This note follows a minibinder of 73 residues designed against an acetyltransferase (GNAT) family protein from Alphaproteobacteria. The sequence shown may be a single domain of it. Enzymes of this family transfer an acetyl group from acetyl-coenzyme A to their substrates. Every structure and every binding effect described here was computed; none was measured.

Target sequence: MSCTYRLAKQRDGEACARIIQDWATETPWLGPVNSFEQLVEFWAGCLHNVETSWVAEVDGKVVGFCVREDDNLSGLYVARGFRDLGIGKQLLDLAKEDRDWITVWAYDENPRAREFYRREGCVEISREVEEDTRLIDVEHRWTRSK

Starting design: MDRRLRRLFSRLIKYGSPRAALKVLRYMLDNGYDIEYIKKFIRRFLNMFEHIFDDDEFEDLSFEELKEIVRRA

This is the structural model for those sequences.
């Protein structure tokens, strides 16, 4: 099994929407999310000018992606069945490449994400209650070592 | 980018909705972000703002014109 990594392209929008929708479906504490059609429409715009978005491909299929906005890792998702294969780490390393630090938010209710970021060198720096959902969101920061 | 804007972007990527995009846009306008940075954001997510802007009309708007239009939305 060979996994390749590349910059995201606009055509990847449907795959990214599928990955998020599947994650939302398996995550009951998250509550409702947008329809698949709305997510596809969103990702068409999100991937239009892609300088800091990456995808992971296995056998020509997008199985993971991440999006960084300046110093914020705004999203990192890996498809079910492809987790724990180092794909998340590689996507994160791509997002780190030209930065001295990045931040990322992961819900307190999401222990897999929090453990992943801790393992990859991030530390918790703040917490907030998300007004709409009342979920606790936890800010993590990675800082490059000397 | 400040901490609150970073959080709003993370929510935008997760939810992918016009409402989430509008929150980011309003925050940048209310907090005096650079107009070219704001226009770059609108350009990237223009399909989230089609009920507010026709095509590229936002490109010729001043900061105050943008803020007023977005406030009414």
């Amino acid at each position: 099994m060979s996994c390749t990594y590349r910059l995201a392209k606009q055509r990847d929008g449907e795959a990214c929407a599928r990955i998020i929708q599947d994650w939302a479906t398996e995550t009951p504490w998250l509550g409702p999310v947008n329809s698949f059609e709305q997510l596809v429409e969103f990702w068409a715009g999100c991937l239009h000018n892609v300088e800091t978005s990456w995808v992971a491909e296995v056998d020509g299929k997008v199985v993971g992606f991440c999006v960084r906005e300046d110093d914020n890792l705004s999203g990192l998702y890996v498809a079910r069945g492809f987790r724990d294969l180092g794909i998340g780490k590689q996507l994160l390393d791509l997002a780190k490449e030209d930065r001295d630090w990045i931040t990322v938010w992961a819900y307190d209710e999401n222990p897999r994400a929090r453990e992943f970021y801790r393992r990859e060198g991030c530390v918790e720096i703040s917490r907030e209650v998300e007004e709409d959902t009342r979920l606790i969101d936890v800010e993590h920061r990675w800082t490059r070592s000397k | 980018m400040d901490r609150r804007l970073r959080r709003l972007f993370s929510r935008l990527i997760k939810y992918g909705s016009p409402r989430a995009a509008l929150k980011v846009l309003r925050y940048m306008l209310d907090n005096g972000y650079d107009i070219e940075y704001i226009k770059k954001f609108i350009r990237r997510f223009l399909n989230m703002f089609e009920h507010i802007f026709d095509d590229d009309e936002f490109e010729d708007l001043s900061f105050e014109e943008l803020k007023e239009i977005v406030r009414r939305a």

The starting design was modelled as three helices, with the first and third carrying most of the contact. Along helix 1, the binder's Arg3, Arg6, Arg7 and Arg11 faced an acidic stretch of target strand that includes Glu128, Glu130 and Glu139. Leu12 and Ile13 rested on the target's Phe42, and Tyr15 sat by Asn34, Tyr107 and Glu130. On helix 3, Phe45 and Met48 met Phe42 from another side, while Arg44 paired with Glu69. Helix 2 contributed little beyond a salt bridge from Arg19 to Asp132.

Each step below edited the best design so far, and a variant replaced it only if it came out ahead in the prediction.

## Step 1: residues 3 and 17

The edits were arginine 3 to lysine and serine 17 to threonine. Arg3 lay against the target's Trp105, formed salt bridges with Glu128 and Glu139, and hydrogen-bonded to Ser126. Ser17, in a loop, only grazed Asn34. Predicted binding was about the same, so the starting design stayed the best design so far. Lys3 kept the contacts with Trp105, Ser126 and Glu128 but lost Glu139, and Thr17 rested more fully on Asn34. The retained positive charge probably explains why so little changed.

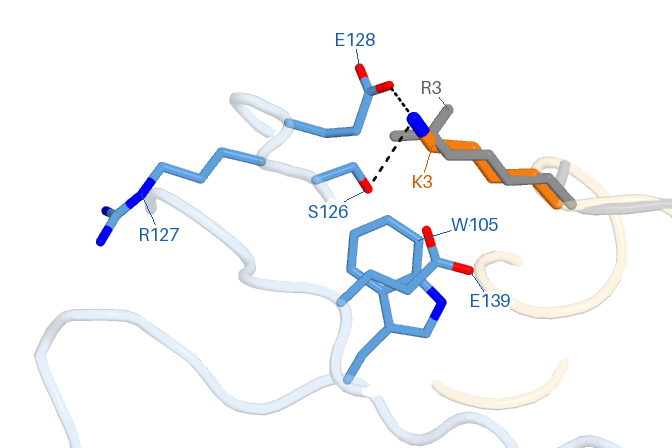
Arginine 3 to lysine, with the old side chain in gray, the new one in orange and the target's Trp105, Ser126, Arg127, Glu128 and Glu139 in blue. Dashes in these pictures mark polar contacts in a single prediction; some don't hold up in repeat predictions, and the text doesn't count them.

## Step 2: residues 3, 10, 11 and 15

Four helix 1 edits came together: arginine 3 to valine, serine 10 to arginine, arginine 11 to proline and tyrosine 15 to asparagine. Arg3 held its acidic partners, Ser10 hydrogen-bonded to Asn72, and Arg11 made salt bridges with Glu130 and Asp132. Tyr15 hydrogen-bonded to Tyr107 and Glu130, and its backbone to Asn34. The variant came out behind in the prediction and was not carried forward. The model could not place it reliably, so its new contacts are unknown. Losing two positive charges opposite acidic residues may have contributed.

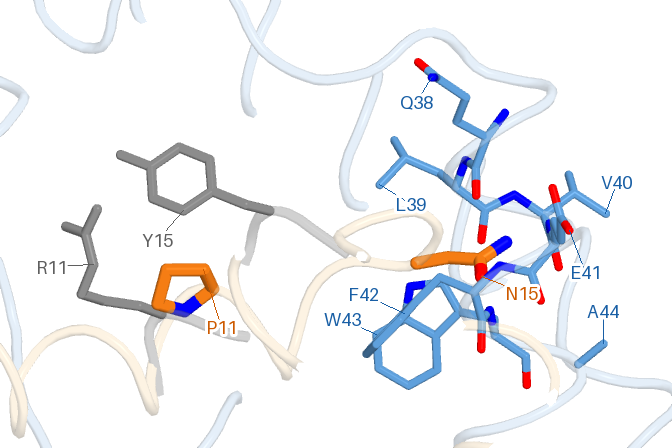
Tyrosine 15 to asparagine and arginine 11 to proline, the variant laid onto the earlier design's pose, near the target's Gln38 to Ala44.

## Step 3: residues 10 and 47

Here serine 10 became alanine and asparagine 47 became isoleucine. Ser10 hydrogen-bonded to the target's Asn72; Asn47, on helix 3, hydrogen-bonded to the backbone of Glu41. The pair was predicted to impair binding, leaving the best design so far unchanged. Ala10 kept only a slight touch on Asn72, and Ile47 lay against Gln38 and Glu41 without the hydrogen bond. Two polar contacts had been exchanged for nonpolar ones, a likely cost, though the edits cannot be told apart.

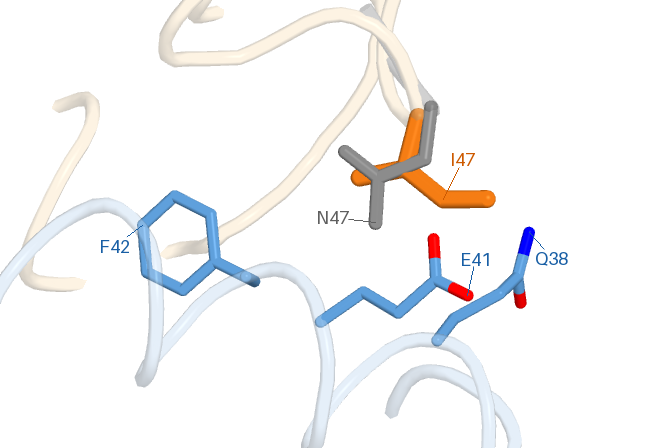
Asparagine 47 to isoleucine, the old binder laid onto the new pose, with the target's Gln38, Glu41 and Phe42.

## Step 4: residues 6, 9, 13 and 44

The edits were arginine 6 to glutamine, phenylalanine 9 to tyrosine, isoleucine 13 to methionine and arginine 44 to leucine. Arg6 touched Asn72 and Trp101, hydrogen-bonded to Thr103 and paired with Glu139, despite lying near the target's own Arg141. Phe9 leaned on Glu69, and Ile13 on Phe42, Trp43 and Ser74. Arg44 paired with Glu69 and hydrogen-bonded to the backbone of Cys46. Predicted binding was weaker, and the earlier design was kept. No dependable pose came back. Two arginines that faced acidic residues were gone, which plausibly mattered.

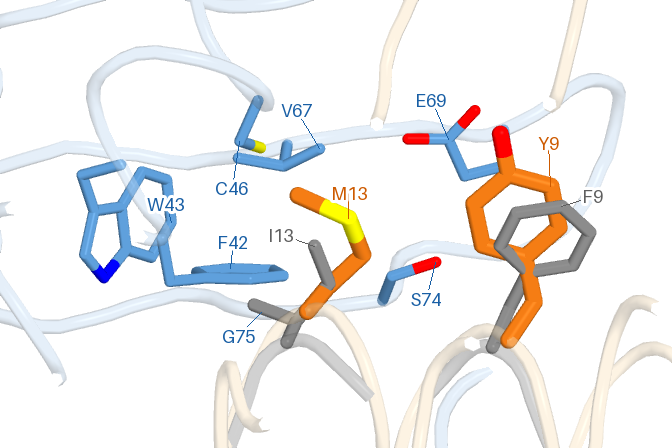
Isoleucine 13 to methionine and phenylalanine 9 to tyrosine, the variant laid onto the earlier design's pose, near the target's Phe42, Trp43, Cys46, Val67, Glu69, Ser74 and Gly75.

## Step 5: residues 3, 10, 12 and 15

This step combined arginine 3 to phenylalanine, serine 10 to alanine, leucine 12 to alanine and tyrosine 15 to phenylalanine. Arg3 paired with Glu128 and Glu139, Ser10 hydrogen-bonded to Asn72, Leu12 rested on Phe42, and the Tyr15 hydroxyl served Tyr107 and Glu130. The variant came out far behind in the prediction, so nothing was carried forward. Its placement was too uncertain to read contacts from. The set removed a charge, two hydroxyls and most of a nonpolar side chain, and no single loss can be blamed.

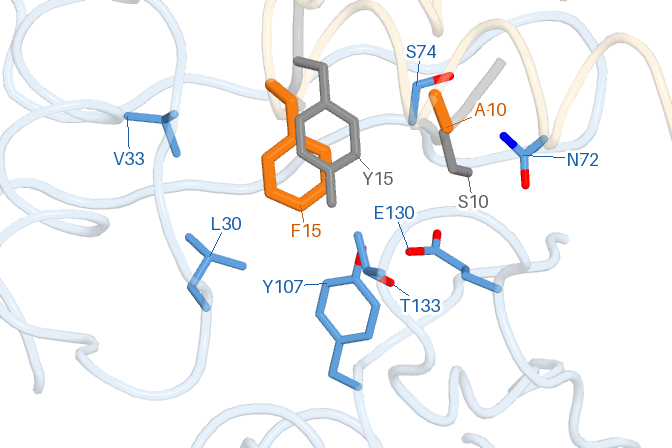
Tyrosine 15 to phenylalanine and serine 10 to alanine, with the target's Leu30, Val33, Asn72, Ser74, Tyr107, Glu130 and Thr133.

## Step 6: residues 9, 19 and 44

Phenylalanine 9 to leucine, arginine 19 to phenylalanine and arginine 44 to histidine were tried together. Phe9 lay against Glu69, Arg19 on helix 2 formed a salt bridge with Asp132, and Arg44 formed one with Glu69 as well as reaching the backbone of Cys46. Binding was predicted to be much weaker, and the best design so far stood. The model gave no trustworthy pose. Phenylalanine cannot pair with Asp132, and histidine is mostly uncharged at neutral pH, so weakened charge pairing is a reasonable suspicion.

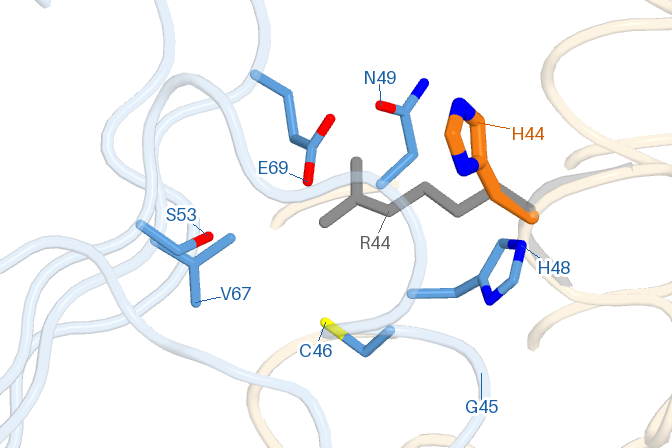
Arginine 44 to histidine, the variant laid onto the earlier design's pose, near the target's Gly45, Cys46, His48, Asn49, Ser53, Val67 and Glu69.

## Step 7: residues 3, 9, 11 and 12

The edits were arginine 3 to serine, phenylalanine 9 to tyrosine, arginine 11 to glutamate and leucine 12 to phenylalanine. Arg3 and Arg11 both answered target acids, the first at Glu128 and Glu139, the second at Glu130 and Asp132. Phe9 touched Glu69 and Leu12 touched Phe42. The combination was predicted to impair binding severely and was set aside. Its pose was not reliable. A glutamate at position 11 would be expected to face like charges, which probably hurt, although three other edits came with it.

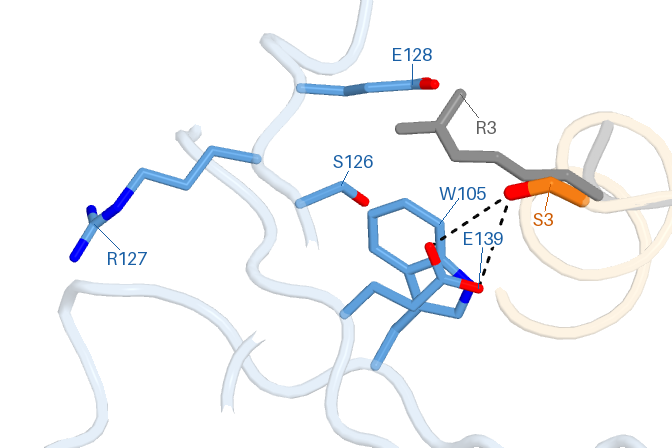
Arginine 3 to serine, with the target's Trp105, Ser126, Arg127, Glu128 and Glu139.

## Step 8: residues 9, 16, 40 and 47

Phenylalanine 9 to threonine, glycine 16 to tryptophan, lysine 40 to asparagine and asparagine 47 to tyrosine made up this step. Phe9 lay on Glu69, the Gly16 backbone hydrogen-bonded to Asn34, Lys40 had no steady target contact, and Asn47 hydrogen-bonded to the backbone of Glu41. In the prediction the variant fell far behind, and the earlier design remained. No contacts could be read with confidence. Tryptophan is far bulkier than the glycine it replaced in a loop close to the target, and crowding there is one possible cause.

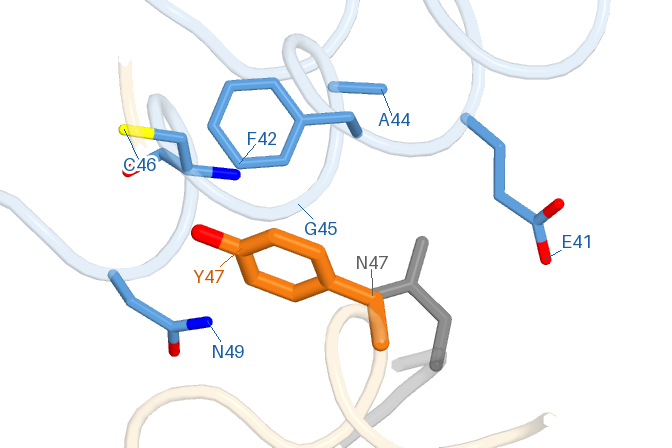
Asparagine 47 to tyrosine, with the target's Glu41, Phe42, Ala44, Gly45, Cys46 and Asn49.

## Step 9: residues 6, 9 and 19

Arginine 6 became isoleucine, phenylalanine 9 tryptophan and arginine 19 tyrosine. Arg6 had hydrogen-bonded to Thr103 and paired with Glu139, Phe9 had rested on Glu69, and Arg19 had paired with Asp132. Predicted binding was far weaker, so the best design so far did not change. The complex was not placed dependably. Both arginines gave way to uncharged residues opposite acids, which likely contributed; the share due to Trp9 is unknown.

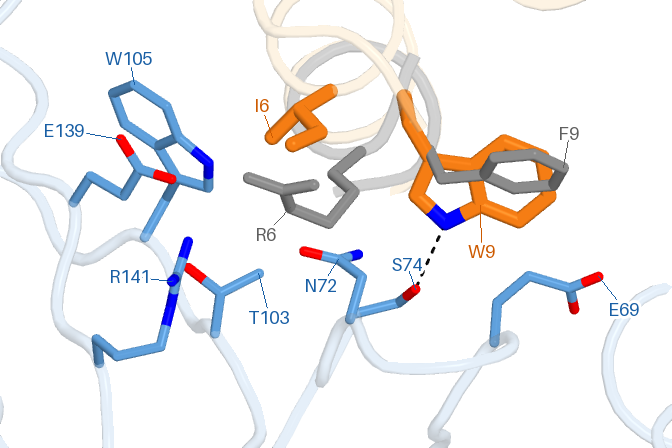
Arginine 6 to isoleucine and phenylalanine 9 to tryptophan, with the target's Glu69, Asn72, Ser74, Thr103, Trp105, Glu139 and Arg141.

## Step 10: residues 3, 11 and 47

The edits were arginine 3 to lysine, arginine 11 to threonine and asparagine 47 to proline. Arg3 spanned Glu128 and Glu139, Arg11 paired with Glu130 and Asp132, and Asn47 hydrogen-bonded to the backbone of Glu41. This variant came out ahead in the prediction and became the best design so far. Lys3 kept its salt bridge with Glu128 only, Thr11 hydrogen-bonded to Glu130, and Pro47 rested on Glu41. Tyr15, unedited, now hydrogen-bonded to the backbone of Leu30 and touched Val33. Those Tyr15 contacts may account for part of the gain, but the edits cannot be separated.

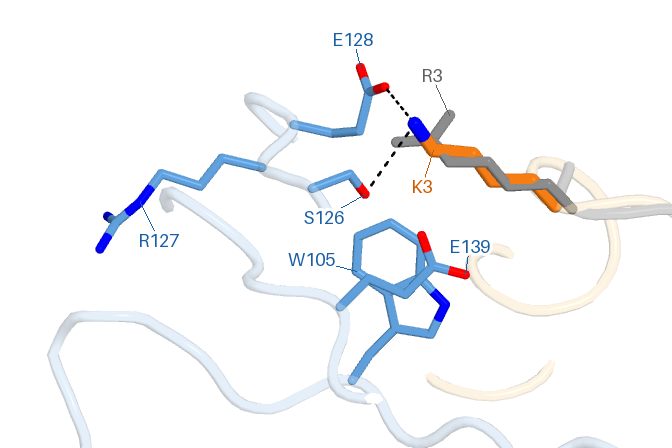
Arginine 3 to lysine, with the target's Trp105, Ser126, Arg127, Glu128 and Glu139.

## Step 11: residues 7, 14, 15 and 45

Arginine 7 to tyrosine, lysine 14 to leucine, tyrosine 15 to tryptophan and phenylalanine 45 to asparagine followed. Arg7 lay against Trp105, Glu128 and Asp137; Lys14 against Trp23 and Tyr107; Phe45 against Phe42 and Cys46. Tyr15 touched Leu30, Pro32, Val33 and Thr133 and bonded to the backbones of Leu30 and Asn34. Predicted binding was weaker, and the step 10 design was retained. Tyr7 and Leu14 still made broad contact, and Trp15 hydrogen-bonded to Glu130 instead. Asn45 merely brushed Phe42, so lost nonpolar contact there may be part of the cause.

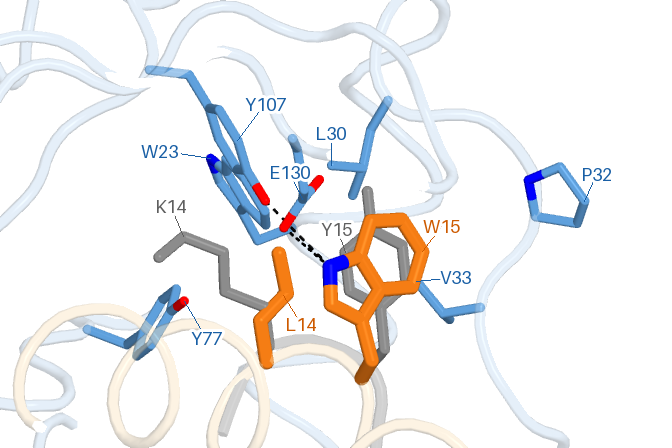
Tyrosine 15 to tryptophan and lysine 14 to leucine, with the target's Trp23, Leu30, Pro32, Val33, Tyr77, Tyr107 and Glu130.

## Step 12: residues 9 and 15

Phenylalanine 9 was changed to asparagine and tyrosine 15 to phenylalanine. By now Phe9 made only slight contact with Glu69, Asn72 and Ser74, whereas Tyr15 held the backbone of Leu30 and lay on several neighbors. The pair came out behind in the prediction and was not kept. Asn9 grazed the same three residues as before. Phe15 still touched Val33 and Thr133, and its backbone still bonded to Asn34, but the link to Leu30 was gone. The missing hydroxyl is the likeliest reason.

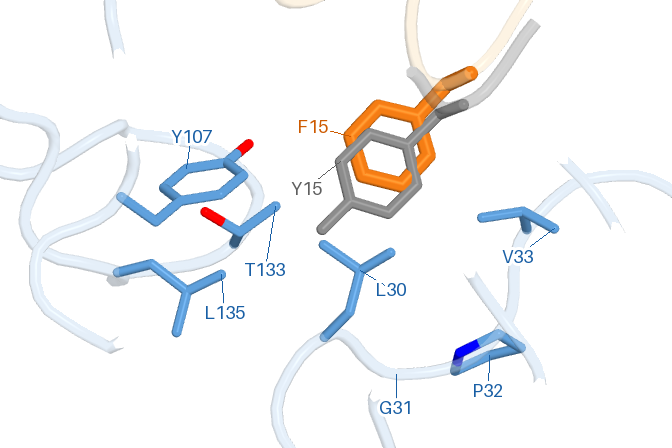
Tyrosine 15 to phenylalanine, with the target's Leu30, Gly31, Pro32, Val33, Tyr107, Thr133 and Leu135.

## Step 13: residues 3, 13, 14 and 23

The edits were lysine 3 to glutamine, isoleucine 13 to phenylalanine, lysine 14 to tyrosine and lysine 23 to serine. Lys3 paired with Glu128, Ile13 lay on Phe42, Trp43 and Ser74, Lys14 on Trp23 and Tyr107, and Lys23 paired with Asp132. The set was predicted to impair binding, and the best design so far stayed in place. Phe13 reached further, to Cys46, Val67 and Glu69. Tyr14 turned to Ile20, Leu30, Val33 and Tyr77, Gln3 had no salt bridge, and Ser23 touched nothing steadily. The loss of two positive charges facing acids probably outweighed the added contact.

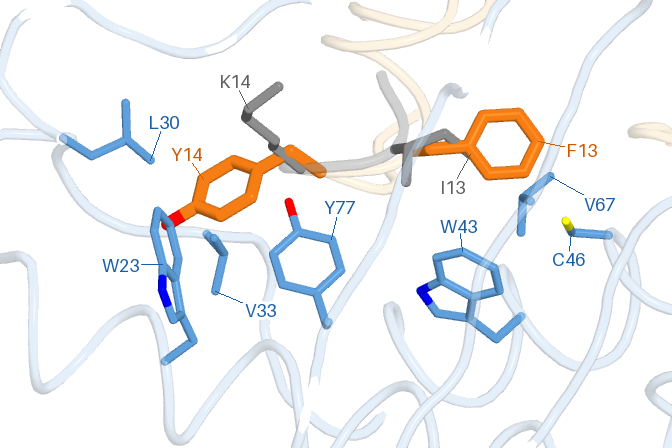
Isoleucine 13 to phenylalanine and lysine 14 to tyrosine, with the target's Trp23, Leu30, Val33, Trp43, Cys46, Val67 and Tyr77.

## Step 14: residues 18, 44 and 45

Proline 18 to alanine, arginine 44 to alanine and phenylalanine 45 to leucine were combined. Pro18 grazed Asn34, Arg44 paired with Glu69 and hydrogen-bonded to the backbone of Cys46, and Phe45 lay on Phe42 and Cys46. The variant was far behind in the prediction and was dropped. Leu45 kept both of its neighbors, but Ala44 touched only Asn49, and Ala18 nothing steady. The lost Arg44 interactions are the clearest change and may explain much of the drop.

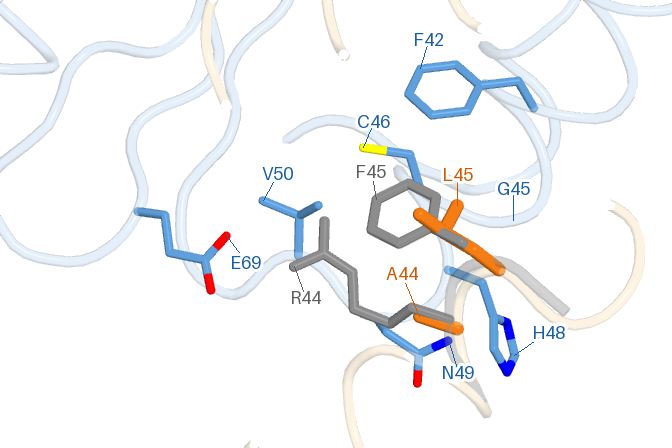
Arginine 44 to alanine and phenylalanine 45 to leucine, with the target's Phe42, Gly45, Cys46, His48, Asn49, Val50 and Glu69.

## Step 15: residues 13, 17, 20 and 73

Isoleucine 13 to phenylalanine, serine 17 to threonine, alanine 20 to tryptophan and alanine 73 to valine came next. Ile13 lay on Phe42, Trp43 and Ser74, and Ser17 grazed Asn34. Ala20, on helix 2, and Ala73, at the chain's end, had no steady target contact. Predicted binding was stronger, and this became the best design so far. Phe13 again extended to Cys46, Val67 and Glu69, Thr17 rested on Asn34, and Trp20 covered Glu130 and Asp132; Val73 touched nothing. Larger side chains adding contact is the likely reason, with the credit shared.

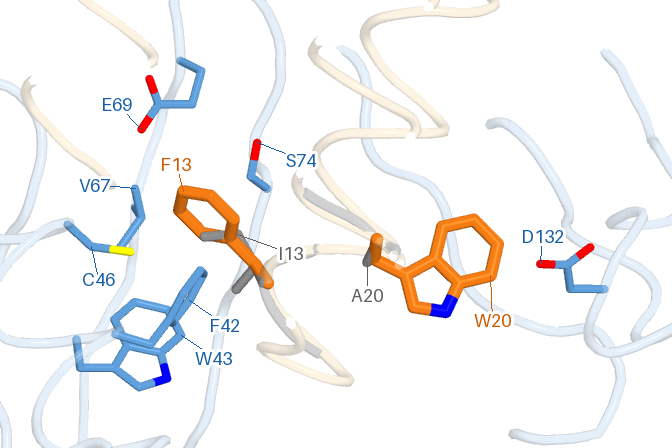
Isoleucine 13 to phenylalanine and alanine 20 to tryptophan, with the target's Phe42, Trp43, Cys46, Val67, Glu69, Ser74 and Asp132.

## Step 16: residues 4 and 49

Arginine 4 was changed to lysine and phenylalanine 49 to leucine. Neither residue had a steady contact with the target. The variant was nonetheless predicted to improve binding, and it replaced the best design so far. Lys4 and Leu49 also made no steady contact, and the only shift noted was the binder's Glu50 returning close to the target's Glu41, a pairing of like charges that should not help. The contacts do not explain this gain.

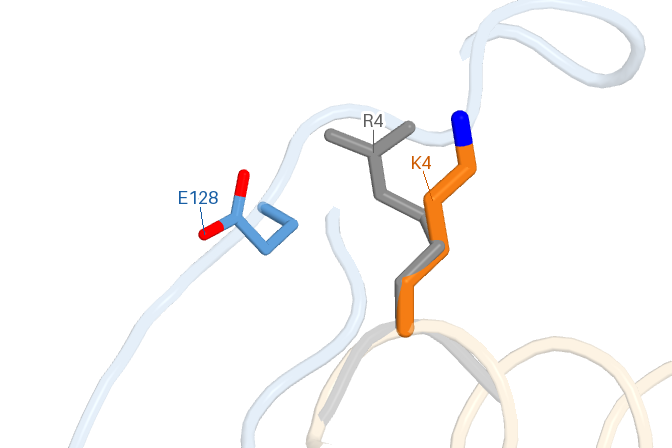
Arginine 4 to lysine, with the target's Glu128.

## Step 17: residues 6, 14, 20 and 47

The edits were arginine 6 to lysine, lysine 14 to proline, tryptophan 20 to aspartate and proline 47 to isoleucine. Arg6 bonded to Thr103 and paired with Glu139, Lys14 lay on Trp23 and Tyr107, Trp20 covered Glu130 and Asp132, and Pro47 touched Glu41. Predicted binding was much weaker, so the step 16 design was kept. Lys6 paired with Asp71 instead, Pro14 moved to Ile20, Trp23 and Tyr77, Asp20 had no steady contact, and Ile47 stayed on Glu41. Aspartate beside target acids is unfavorable by charge, one likely factor among several.

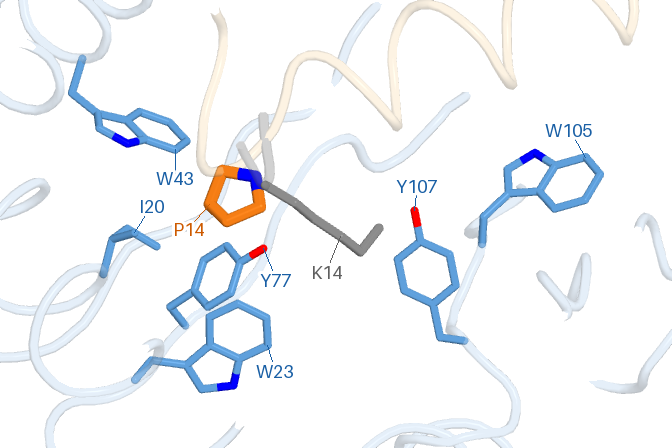
Lysine 14 to proline, with the target's Ile20, Trp23, Trp43, Tyr77, Trp105 and Tyr107.

## Step 18: residues 1, 3, 14 and 48

Methionine 1 to histidine, lysine 3 to methionine, lysine 14 to glutamate and methionine 48 to isoleucine were tried at once. Met1 rested on Glu69 and Asp70, Lys3 paired with Glu128, Lys14 lay on Trp23 and Tyr107, and Met48 on Gln38 and Phe42. The result was far behind in the prediction, and the earlier design held. The new pose was unreliable. Methionine 3 cannot pair with Glu128, a probable part of the loss.

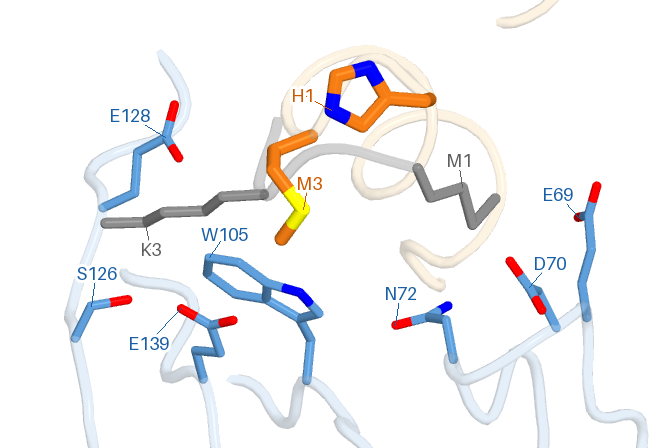
Lysine 3 to methionine and methionine 1 to histidine, with the target's Glu69, Asp70, Asn72, Trp105, Ser126, Glu128 and Glu139.

## Step 19: residues 7, 44 and 48

Arginine 7 became valine, arginine 44 tyrosine and methionine 48 tyrosine. Arg7 paired with Glu130 and lay on Trp105, Glu128 and Asp137; Arg44 paired with Glu69; Met48 rested on Gln38 and Phe42. Binding was predicted to be far weaker, and the variant was not adopted. The model settled on no clear placement. Two salt bridges to target acids were no longer possible, which probably counted against it.

## What this target wants from a binder

The overall best was the design from step 16, predicted to bind far more strongly than the starting design.

Final design: MDKKLRRLFSTLFKYGTPRWALKVLRYMLDNGYDIEYIKKFIRRFLPMLEHIFDDDEFEDLSFEELKEIVRRV

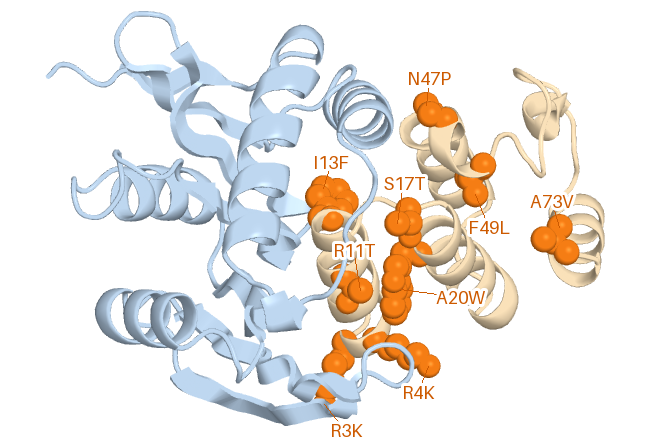
The whole final complex, target in pale blue and binder in pale orange, with the side chains that differ from the starting design as orange spheres.

The predictions favor positive charge against the target's acidic strands. Position 3 accepted lysine in place of arginine, while every uncharged replacement there came in a variant that fell behind. Arginine was best kept at 6, 7, 19 and 44, and lysine at 23. Position 11 is the exception: threonine, hydrogen-bonded to Glu130, appeared in a winning set, while glutamate and proline appeared in losing ones.

Around Phe42, the predictions favor nonpolar side chains: leucine at 12, phenylalanine at 13 and 45, and methionine at 48. Phe13 also appeared in a losing set, but with the same broad contacts. Tyr15 is best kept whole, since it needs both its ring and its hydroxyl, and Ser10 suits Asn72. Lys14 was never replaced without a loss. On helix 2, tryptophan at 20 added contact, whereas aspartate there came with a large drop. Proline at 47 fared better than isoleucine or tyrosine.

What to avoid is negative charge near Glu130 and Asp132, and the removal of arginines that pair with Glu69 or Glu139. Most edits came in groups, so these are leanings for single positions, not proofs, and the gain from residues 4 and 49 remains unexplained.